A tyrosine sits on a helix of the target, a DinB superfamily protein from Bacteroidota, between two histidines and one turn from a glycine. Its ring offers both a flat surface and a hydrogen-bonding hydroxyl. The starting design, a 79-residue minibinder, meets it with two helices and the loop that joins them.

Target sequence: MKLAQQLANRLNEVLINGKWVTGTNIKSEIINLDWKTATKKINNLNSIADLVFHIDYYIAGVLNVLEGGDLEIKDKFSFNYPPIKSKKDWNALVSKFCKDSEKFITLVSNFTDKELKNSFVNPKYGDFYRNINVIIEHSYYHFGQIILLKKMLKPITKD

Starting binder sequence: MRDLEELPDEELLELAQELQRDMEILERGYLRAAGSPNFDDDFSYSLGGELEDVIKVVEEYIEALYDEYEERQAEAEES

A model of the two together, with the target as the first chain:
């Protein structure tokens, strides 16, 4: 299996459609979640919505580089998004996460082994292989937080 | 947070056990990420600080679940 396909498979597993590591994935955990639950903060912790935006912020930033744009990621903006005040707002964030994730997976799957070794923007950031792996590892870490938050929050049953 | 008074006795224990297991999975995920050659030291420290905050909240909630269960058992014995 090509290295790029292995990376794309790991991204798909954590973001969209996997069960191997956690028995679930981020999309599955958030797609039917009520927006008031998604925006609720326990003590000073980030909400589920904060974490979904945060994960997608880095995906979208790297996706922009893959599409020929500049690296515009700045950690201080990684939680800077318009307040979610409705089901519509939440659905828009979830939809963006899914769209960015699917596009990112597709573009990553098309890399050659040689292209993965190219410098990501400049040499201090390493290569594309490293930066795609950062996204995977970052996503798994925050996914674990989403699972914990969901279990501690009072579920709103959906019919 | 879930209202502990609304949970049946069995669910108090089940939820506490599930949270404990998931917290251990998160900690292992952090250790794997922090040891990764893909993250620099500053990024790893940021994840570590956030992890500590999450663990504290989860542990307090687990303790509250067990405390509620024990209170209900004590009340049942006094009845």
């Amino acid at each position: 299996m090509k290295l790029a396909q292995q990376l794309a498979n790991r991204l798909n597993e954590v973001l969209i459609n996997g069960k191997w590591v956690t028995g679930t994935n981020i999309k599955s955990e958030i797609i039917n979640l009520d927006w008031k639950t998604a925006t609720k903060k326990i003590n000073n912790l980030n909400s589920i919505a904060d974490l979904v935006f945060h994960i997608d912020y880095y995906i979208a930033g790297v996706l922009n580089v893959l599409e020929g744009g500049d690296l515009e990621i700045k950690d201080k903006f990684s939680f800077n998004y318009p307040p979610i005040k409705s089901k519509k707002d939440w659905n828009a964030l979830v939809s963006k996460f899914c769209k960015d994730s699917e596009k990112f997976i597709t573009l990553v799957s098309n890399f050659t082994d040689k292209e993965l070794k190219n410098s990501f923007v400049n040499p201090k950031y390493g290569d594309f292989y490293r930066n795609i792996n950062v996204i995977i590892e970052h996503s798994y870490y925050h996914f674990g937080q989403i699972i914990l938050l969901k279990k501690m929050l009072k579920p709103i049953t959906k019919d | 947070m879930r209202d502990l008074e609304e949970l049946p006795d069995e669910e108090l224990l089940e939820l506490a056990q599930e949270l404990q297991r998931d917290m251990e999975i998160l900690e292992r995920g952090y250790l794997r990420a922090a040891g990764s050659p893909n993250f620099d030291d500053d990024f790893s420290y940021s994840l570590g600080g956030e992890l500590e905050d999450v663990i504290k909240v989860v542990e307090e909630y687990i303790e509250a679940l067990y405390d509620e269960y024990e209170e209900r058992q004590a009340e049942a014995e006094e009845s």

Every structure and binding effect described here is predicted by computation, not measured. That tyrosine is the target's Tyr141, initially touched by binder Leu26, Tyr30, Leu47 and Leu51. Substitutions are always in the binder, and each candidate is compared with the parent sequence, the best design so far.

## Position 33

Ala33Tyr is predicted to strengthen binding greatly. The alanine, on the first helix, makes no lasting contact, whereas the tyrosine lies against target Val134, Glu137 and His138, probably covering surface that a methyl group cannot reach. The binder's loop also gains contacts: Phe39 meets target Tyr125, and Asp40 pairs with target Lys124. This candidate becomes the parent sequence.

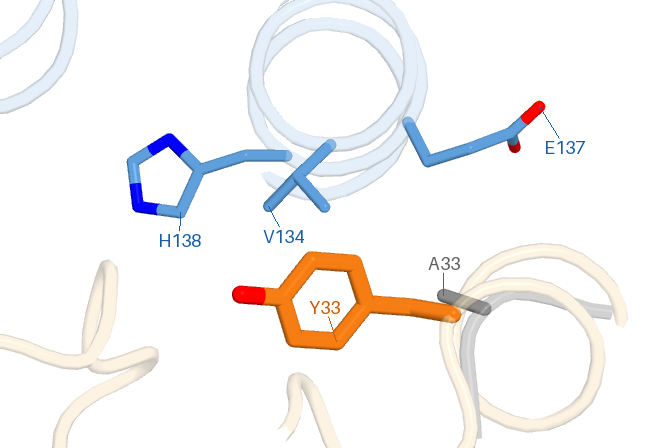
Ala33Tyr beside target Val134, Glu137 and His138, with the old side chain gray, the new one orange and target residues blue. The close-ups each come from a single predicted structure, whose polar contacts are dashed; some don't hold up in repeat predictions, and the text doesn't count them.

## Position 54

Val54Ile leaves predicted binding essentially unchanged. On the second helix, valine touches target Leu45, and isoleucine also reaches Gln145 and Leu148. The extra contact brings no evident benefit, so valine stays.

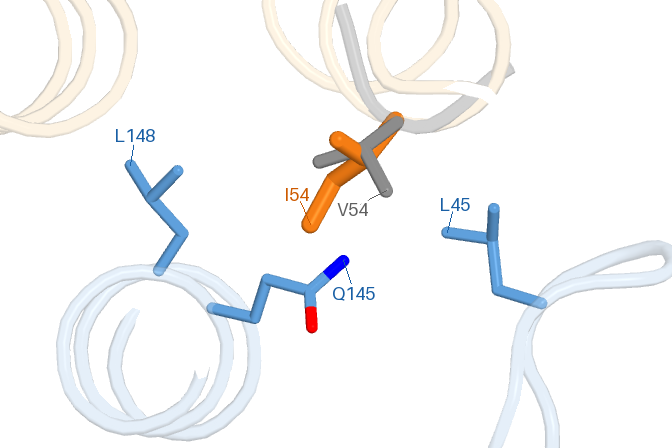
Val54Ile with target Leu45, Gln145 and Leu148.

## Position 58

Val58Ser makes little difference to predicted binding. The valine rests on target Leu148 and Met152, which the smaller, polar serine only grazes. This second-helix contact appears dispensable, but the substitution is not kept.

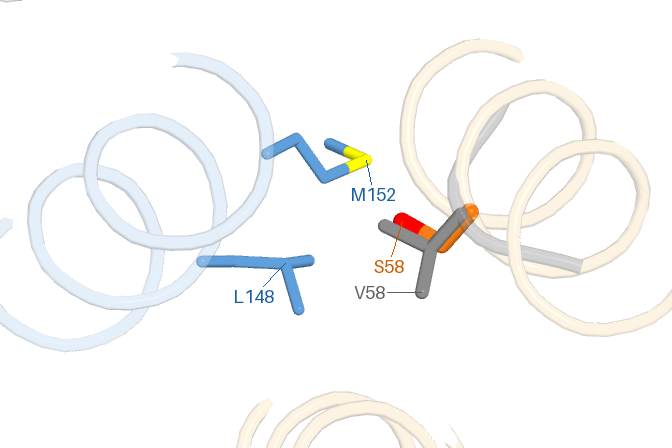
Val58Ser with target Leu148 and Met152.

## Position 19

Leu19Asp is predicted to weaken binding sharply. Leucine, on the first helix, lies against target Lys151 and Met152, while aspartate only brushes Leu148 and Lys151 and forms no salt bridge. The likely cost is a carboxylate partly shielded from water in nonpolar surroundings.

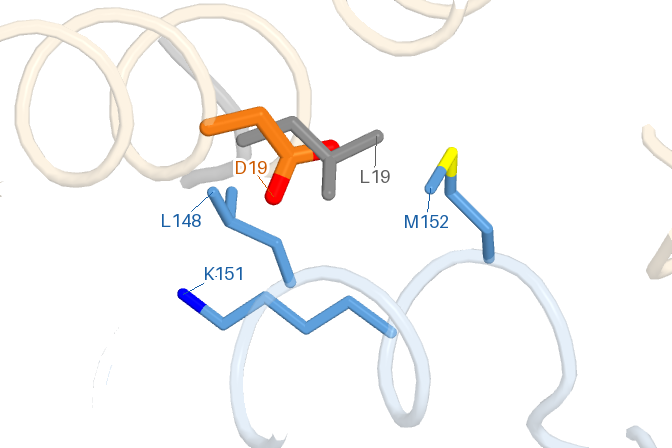
Leu19Asp with target Leu148, Lys151 and Met152.

## Positions 32, 39, 43 and 45

Arg32His + Phe39Leu + Phe43Ile + Tyr45Leu gives a poorer predicted binder. Histidine retains the contact with target Glu137, but the loop gives up three aromatic rings. Leu39 loses target Tyr125, Ile43 loses target Tyr58 and Ile73, and Leu45 loses target Val62 and the hydrogen bonds to Asp75 and Asn131. Aliphatic side chains may fill this region less well, though no single substitution can be blamed.

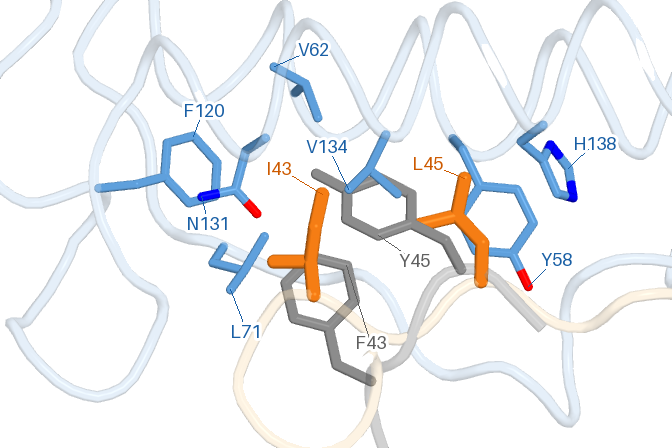
Tyr45Leu and Phe43Ile with target Tyr58, Val62, Leu71, Phe120, Asn131, Val134 and His138.

## Position 47

Leu47Trp is predicted to destabilize the complex. This loop leucine nestles against target His138, Tyr141 and His142. Tryptophan packs against Tyr141 alone, although its backbone gains a hydrogen bond to His142. The indole may be too bulky to settle where leucine does.

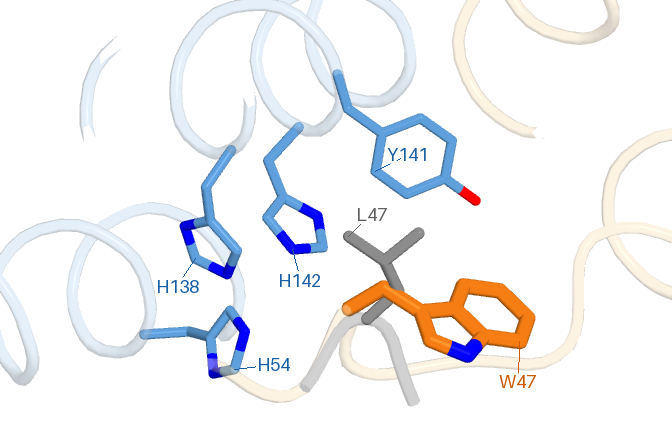
Leu47Trp with target His54, His138, Tyr141 and His142.

## Position 42

With Asp42Leu, predicted binding weakens. The aspartate's backbone hydrogen-bonds to that of target Asp75, whereas leucine loses this bond and merely skims target Arg130 and Asn131. Binder Phe39 and Asp40 also lose contacts, suggesting that the substitution acts by repositioning the loop.

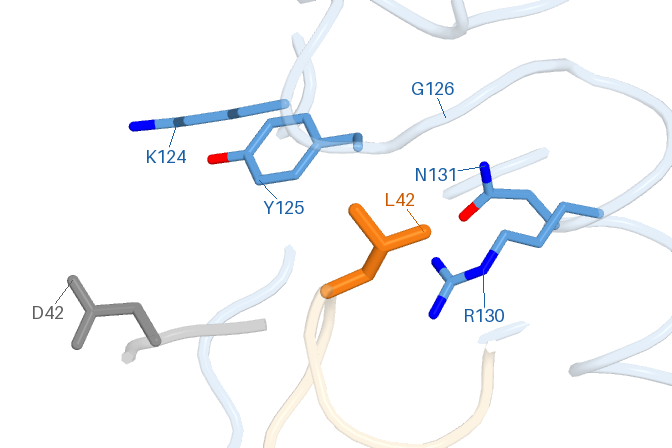
Asp42Leu, with the old binder overlaid on the new pose, near target Lys124, Tyr125, Gly126, Arg130 and Asn131.

## Positions 1, 26, 42 and 47

Met1Asp + Leu26Ile + Asp42Lys + Leu47Ile yields a much poorer predicted binder. The first residue lets go of target Ile42, Ile26 loses target Gln145, and Ile47 keeps only target Tyr141. Lys42 preserves the backbone bond to target Asp75. Several small packing losses may add up, but their shares cannot be separated.

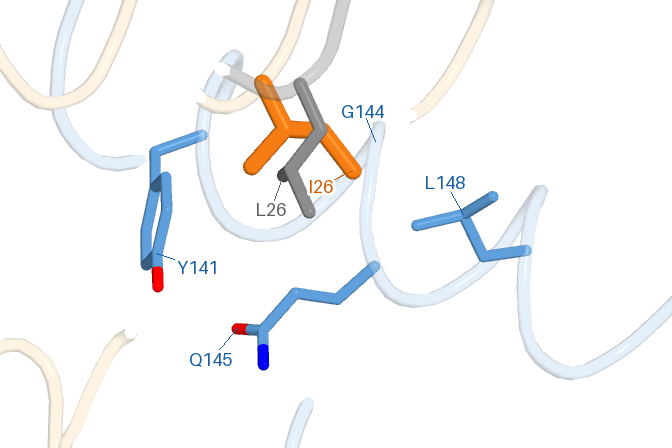
Leu26Ile with target Tyr141, Gly144, Gln145 and Leu148.

## Position 32

Arg32His alone has no appreciable effect on predicted binding, and is not retained. Arginine, on the first helix, leans on target Glu137, which histidine scarcely reaches. That contact seems to matter little, which points to the loop substitutions as the cause of the earlier setback involving Arg32His.

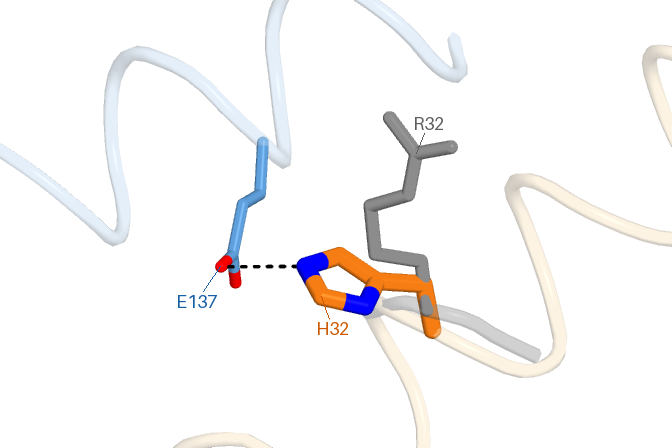
Arg32His with target Glu137.

## Positions 2, 19, 26 and 58

Arg2Tyr + Leu19Ala + Leu26Trp + Val58Leu is predicted to destabilize the complex severely. Tyr2 lacks arginine's hydrogen bonds to the backbone of target Lys151 and Met152, Ala19 makes no persistent contact, and Leu58 loses target Met152. Trp26 keeps leucine's partners, but nearby binder Tyr33 loses target Val134 and His138. Crowding by the indole is one possibility, untested in isolation.

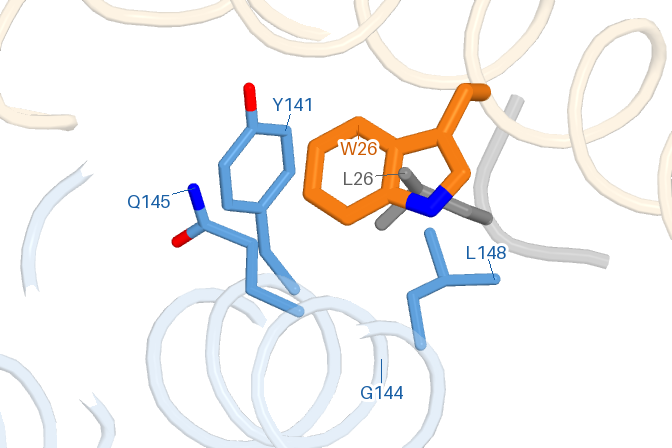
Leu26Trp with target Tyr141, Gly144, Gln145 and Leu148.

## Position 2

Arg2Thr is about neutral for predicted binding. Threonine gives up arginine's packing and its proximity to the like charge of target Lys154, but retains the backbone hydrogen bond to target Met152. A long, charged side chain seems unnecessary near this terminus. The parent sequence stands.

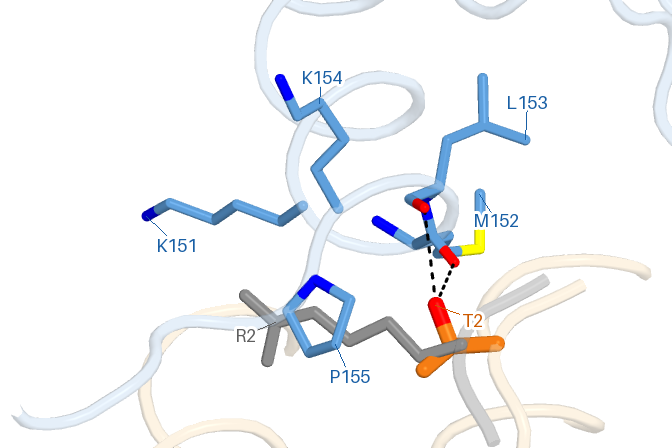
Arg2Thr with target Lys151, Met152, Leu153, Lys154 and Pro155.

## Position 26

Leu26Phe is predicted to stabilize the complex. Both side chains extend from the first helix to target Tyr141, Gly144, Gln145 and Leu148. Glycine leaves a shallow hollow on a helix, and a flat phenyl ring plausibly covers it more fully. Binder Asp22, Glu50 and Val54 also gain packing contacts. Phe26 joins Tyr33 in the parent sequence.

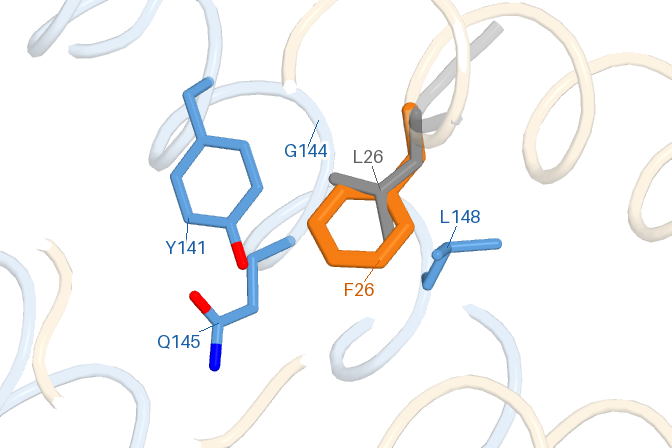
Leu26Phe with target Tyr141, Gly144, Gln145 and Leu148.

## Positions 6, 26, 45 and 61

Glu6Gly + Phe26His + Tyr45Val + Tyr61His weakens predicted binding considerably. Position 6 has no stable contact either way, His61 still touches target Met152, and His26 keeps its neighbors while adding a hydrogen bond to the backbone of target Tyr141. Val45 loses target Val62, Asn131, Val134, Ile135 and Asp75. That is the most visible loss, although the more polar ring at 26 may contribute.

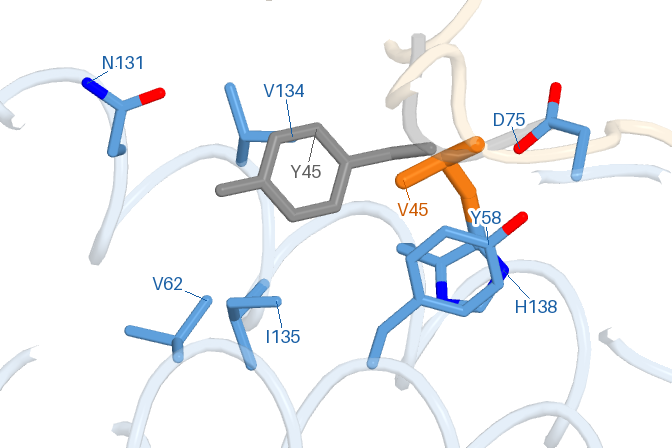
Tyr45Val with target Tyr58, Val62, Asp75, Asn131, Val134, Ile135 and His138.

## Position 19 revisited

Leu19Phe makes a poorer predicted binder. Phenylalanine touches target Lys151 and Met152 just as leucine does, so the contacts do not explain the result. There may be too little room for a rigid ring.

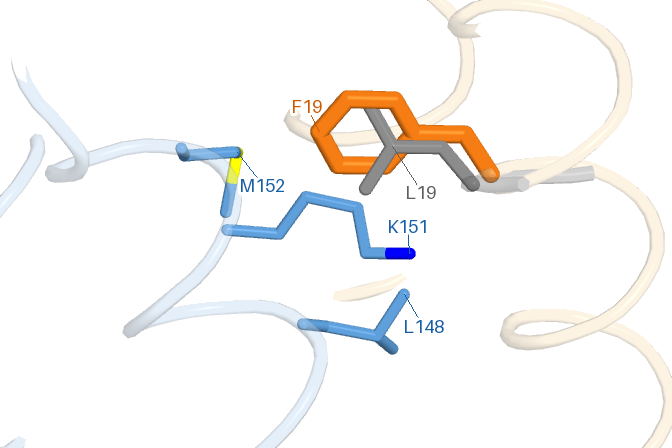
Leu19Phe with target Leu148, Lys151 and Met152.

## Positions 6, 40, 45 and 61

Glu6Leu + Asp40Gly + Tyr45Glu + Tyr61Phe is predicted to weaken binding greatly. Leu6 gains target Ile156, and Phe61 stays on target Met152. However, Gly40 loses target Lys124 and Tyr125, Glu45 holds no lasting contact, and binder Phe39 and Phe43 change partners. A charge is probably ill suited to the largely nonpolar site of Tyr45, though glycine could also loosen the loop.

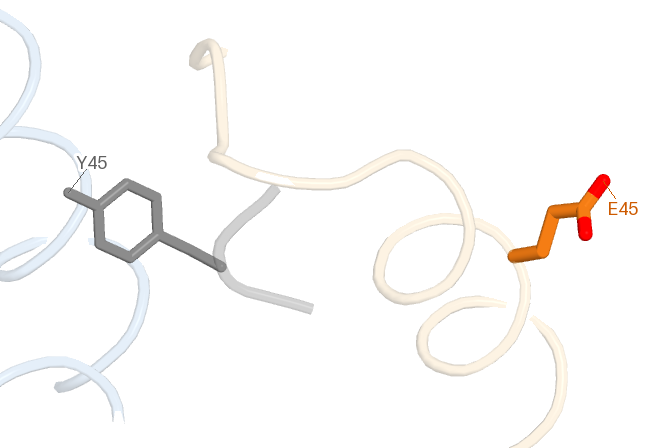
Tyr45Glu, with the old binder overlaid on the new pose and no target residue near enough to draw.

## Positions 2, 19, 36 and 38

Arg2Thr + Leu19Ala + Ser36Leu + Asn38His gives a better predicted binder and becomes the parent sequence. Thr2 keeps the backbone bond to target Met152 and reaches Lys154 and Ile156. Ala19 and His38 make only glancing contacts. In the loop, Ser36 hardly reaches target Arg130, whereas Leu36 lies across target Asn133, Val134 and Glu137. This added packing is a plausible source of the gain, but is never tested alone. Alanine's acceptance at 19 suggests that aspartate's penalty comes more from charge than from lost packing.

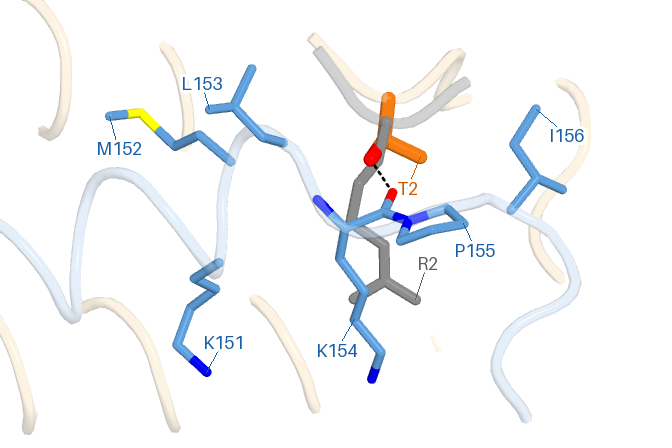
Arg2Thr with target Lys151, Met152, Leu153, Lys154, Pro155 and Ile156.

## What the predictions favor

The best design carries Arg2Thr + Leu19Ala + Leu26Phe + Ala33Tyr + Ser36Leu + Asn38His. It is a far better predicted binder than the starting design, with a confidently modelled interface.

Final binder sequence: MTDLEELPDEELLELAQEAQRDMEIFERGYLRYAGLPHFDDDFSYSLGGELEDVIKVVEEYIEALYDEYEERQAEAEES

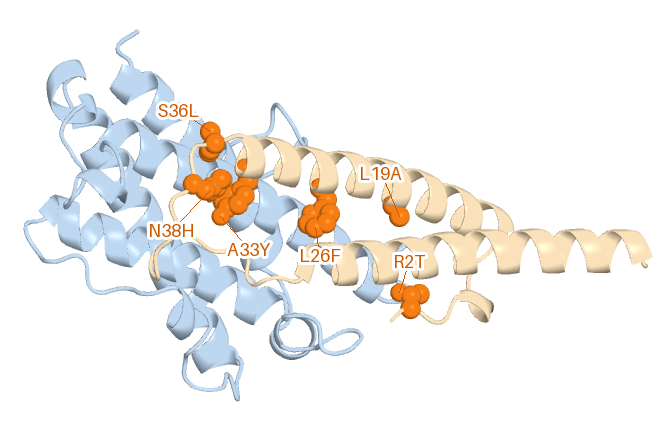
The final complex, with the target pale blue, the binder pale orange and side chains that differ from the start as orange spheres.

The predictions favor aromatic cover along the target helix bearing Tyr141. The clearest evidence is for tyrosine at binder position 33, against target Glu137 and His138, and phenylalanine at 26, over target Gly144. Leucine at 36 may usefully extend this cover.

In the binder's loop, they favor keeping Phe39, Phe43 and Tyr45, which together cover target Tyr58, Val62, Leu71, Phe120 and Tyr125, although these are only ever replaced in combinations. Leucine suits position 47, and aspartate suits 42, where the backbone bonds to target Asp75. Binder Glu18 and Asp22 form salt bridges with target Lys151, but their importance is untested. Positions 2, 32, 54 and 58 each tolerate at least one alternative.

Position 19 appears to need a modest, uncharged side chain. The choices to avoid are aspartate or phenylalanine there, tryptophan at 47, leucine at 42 and, less certainly, aliphatic or acidic replacements for Tyr45.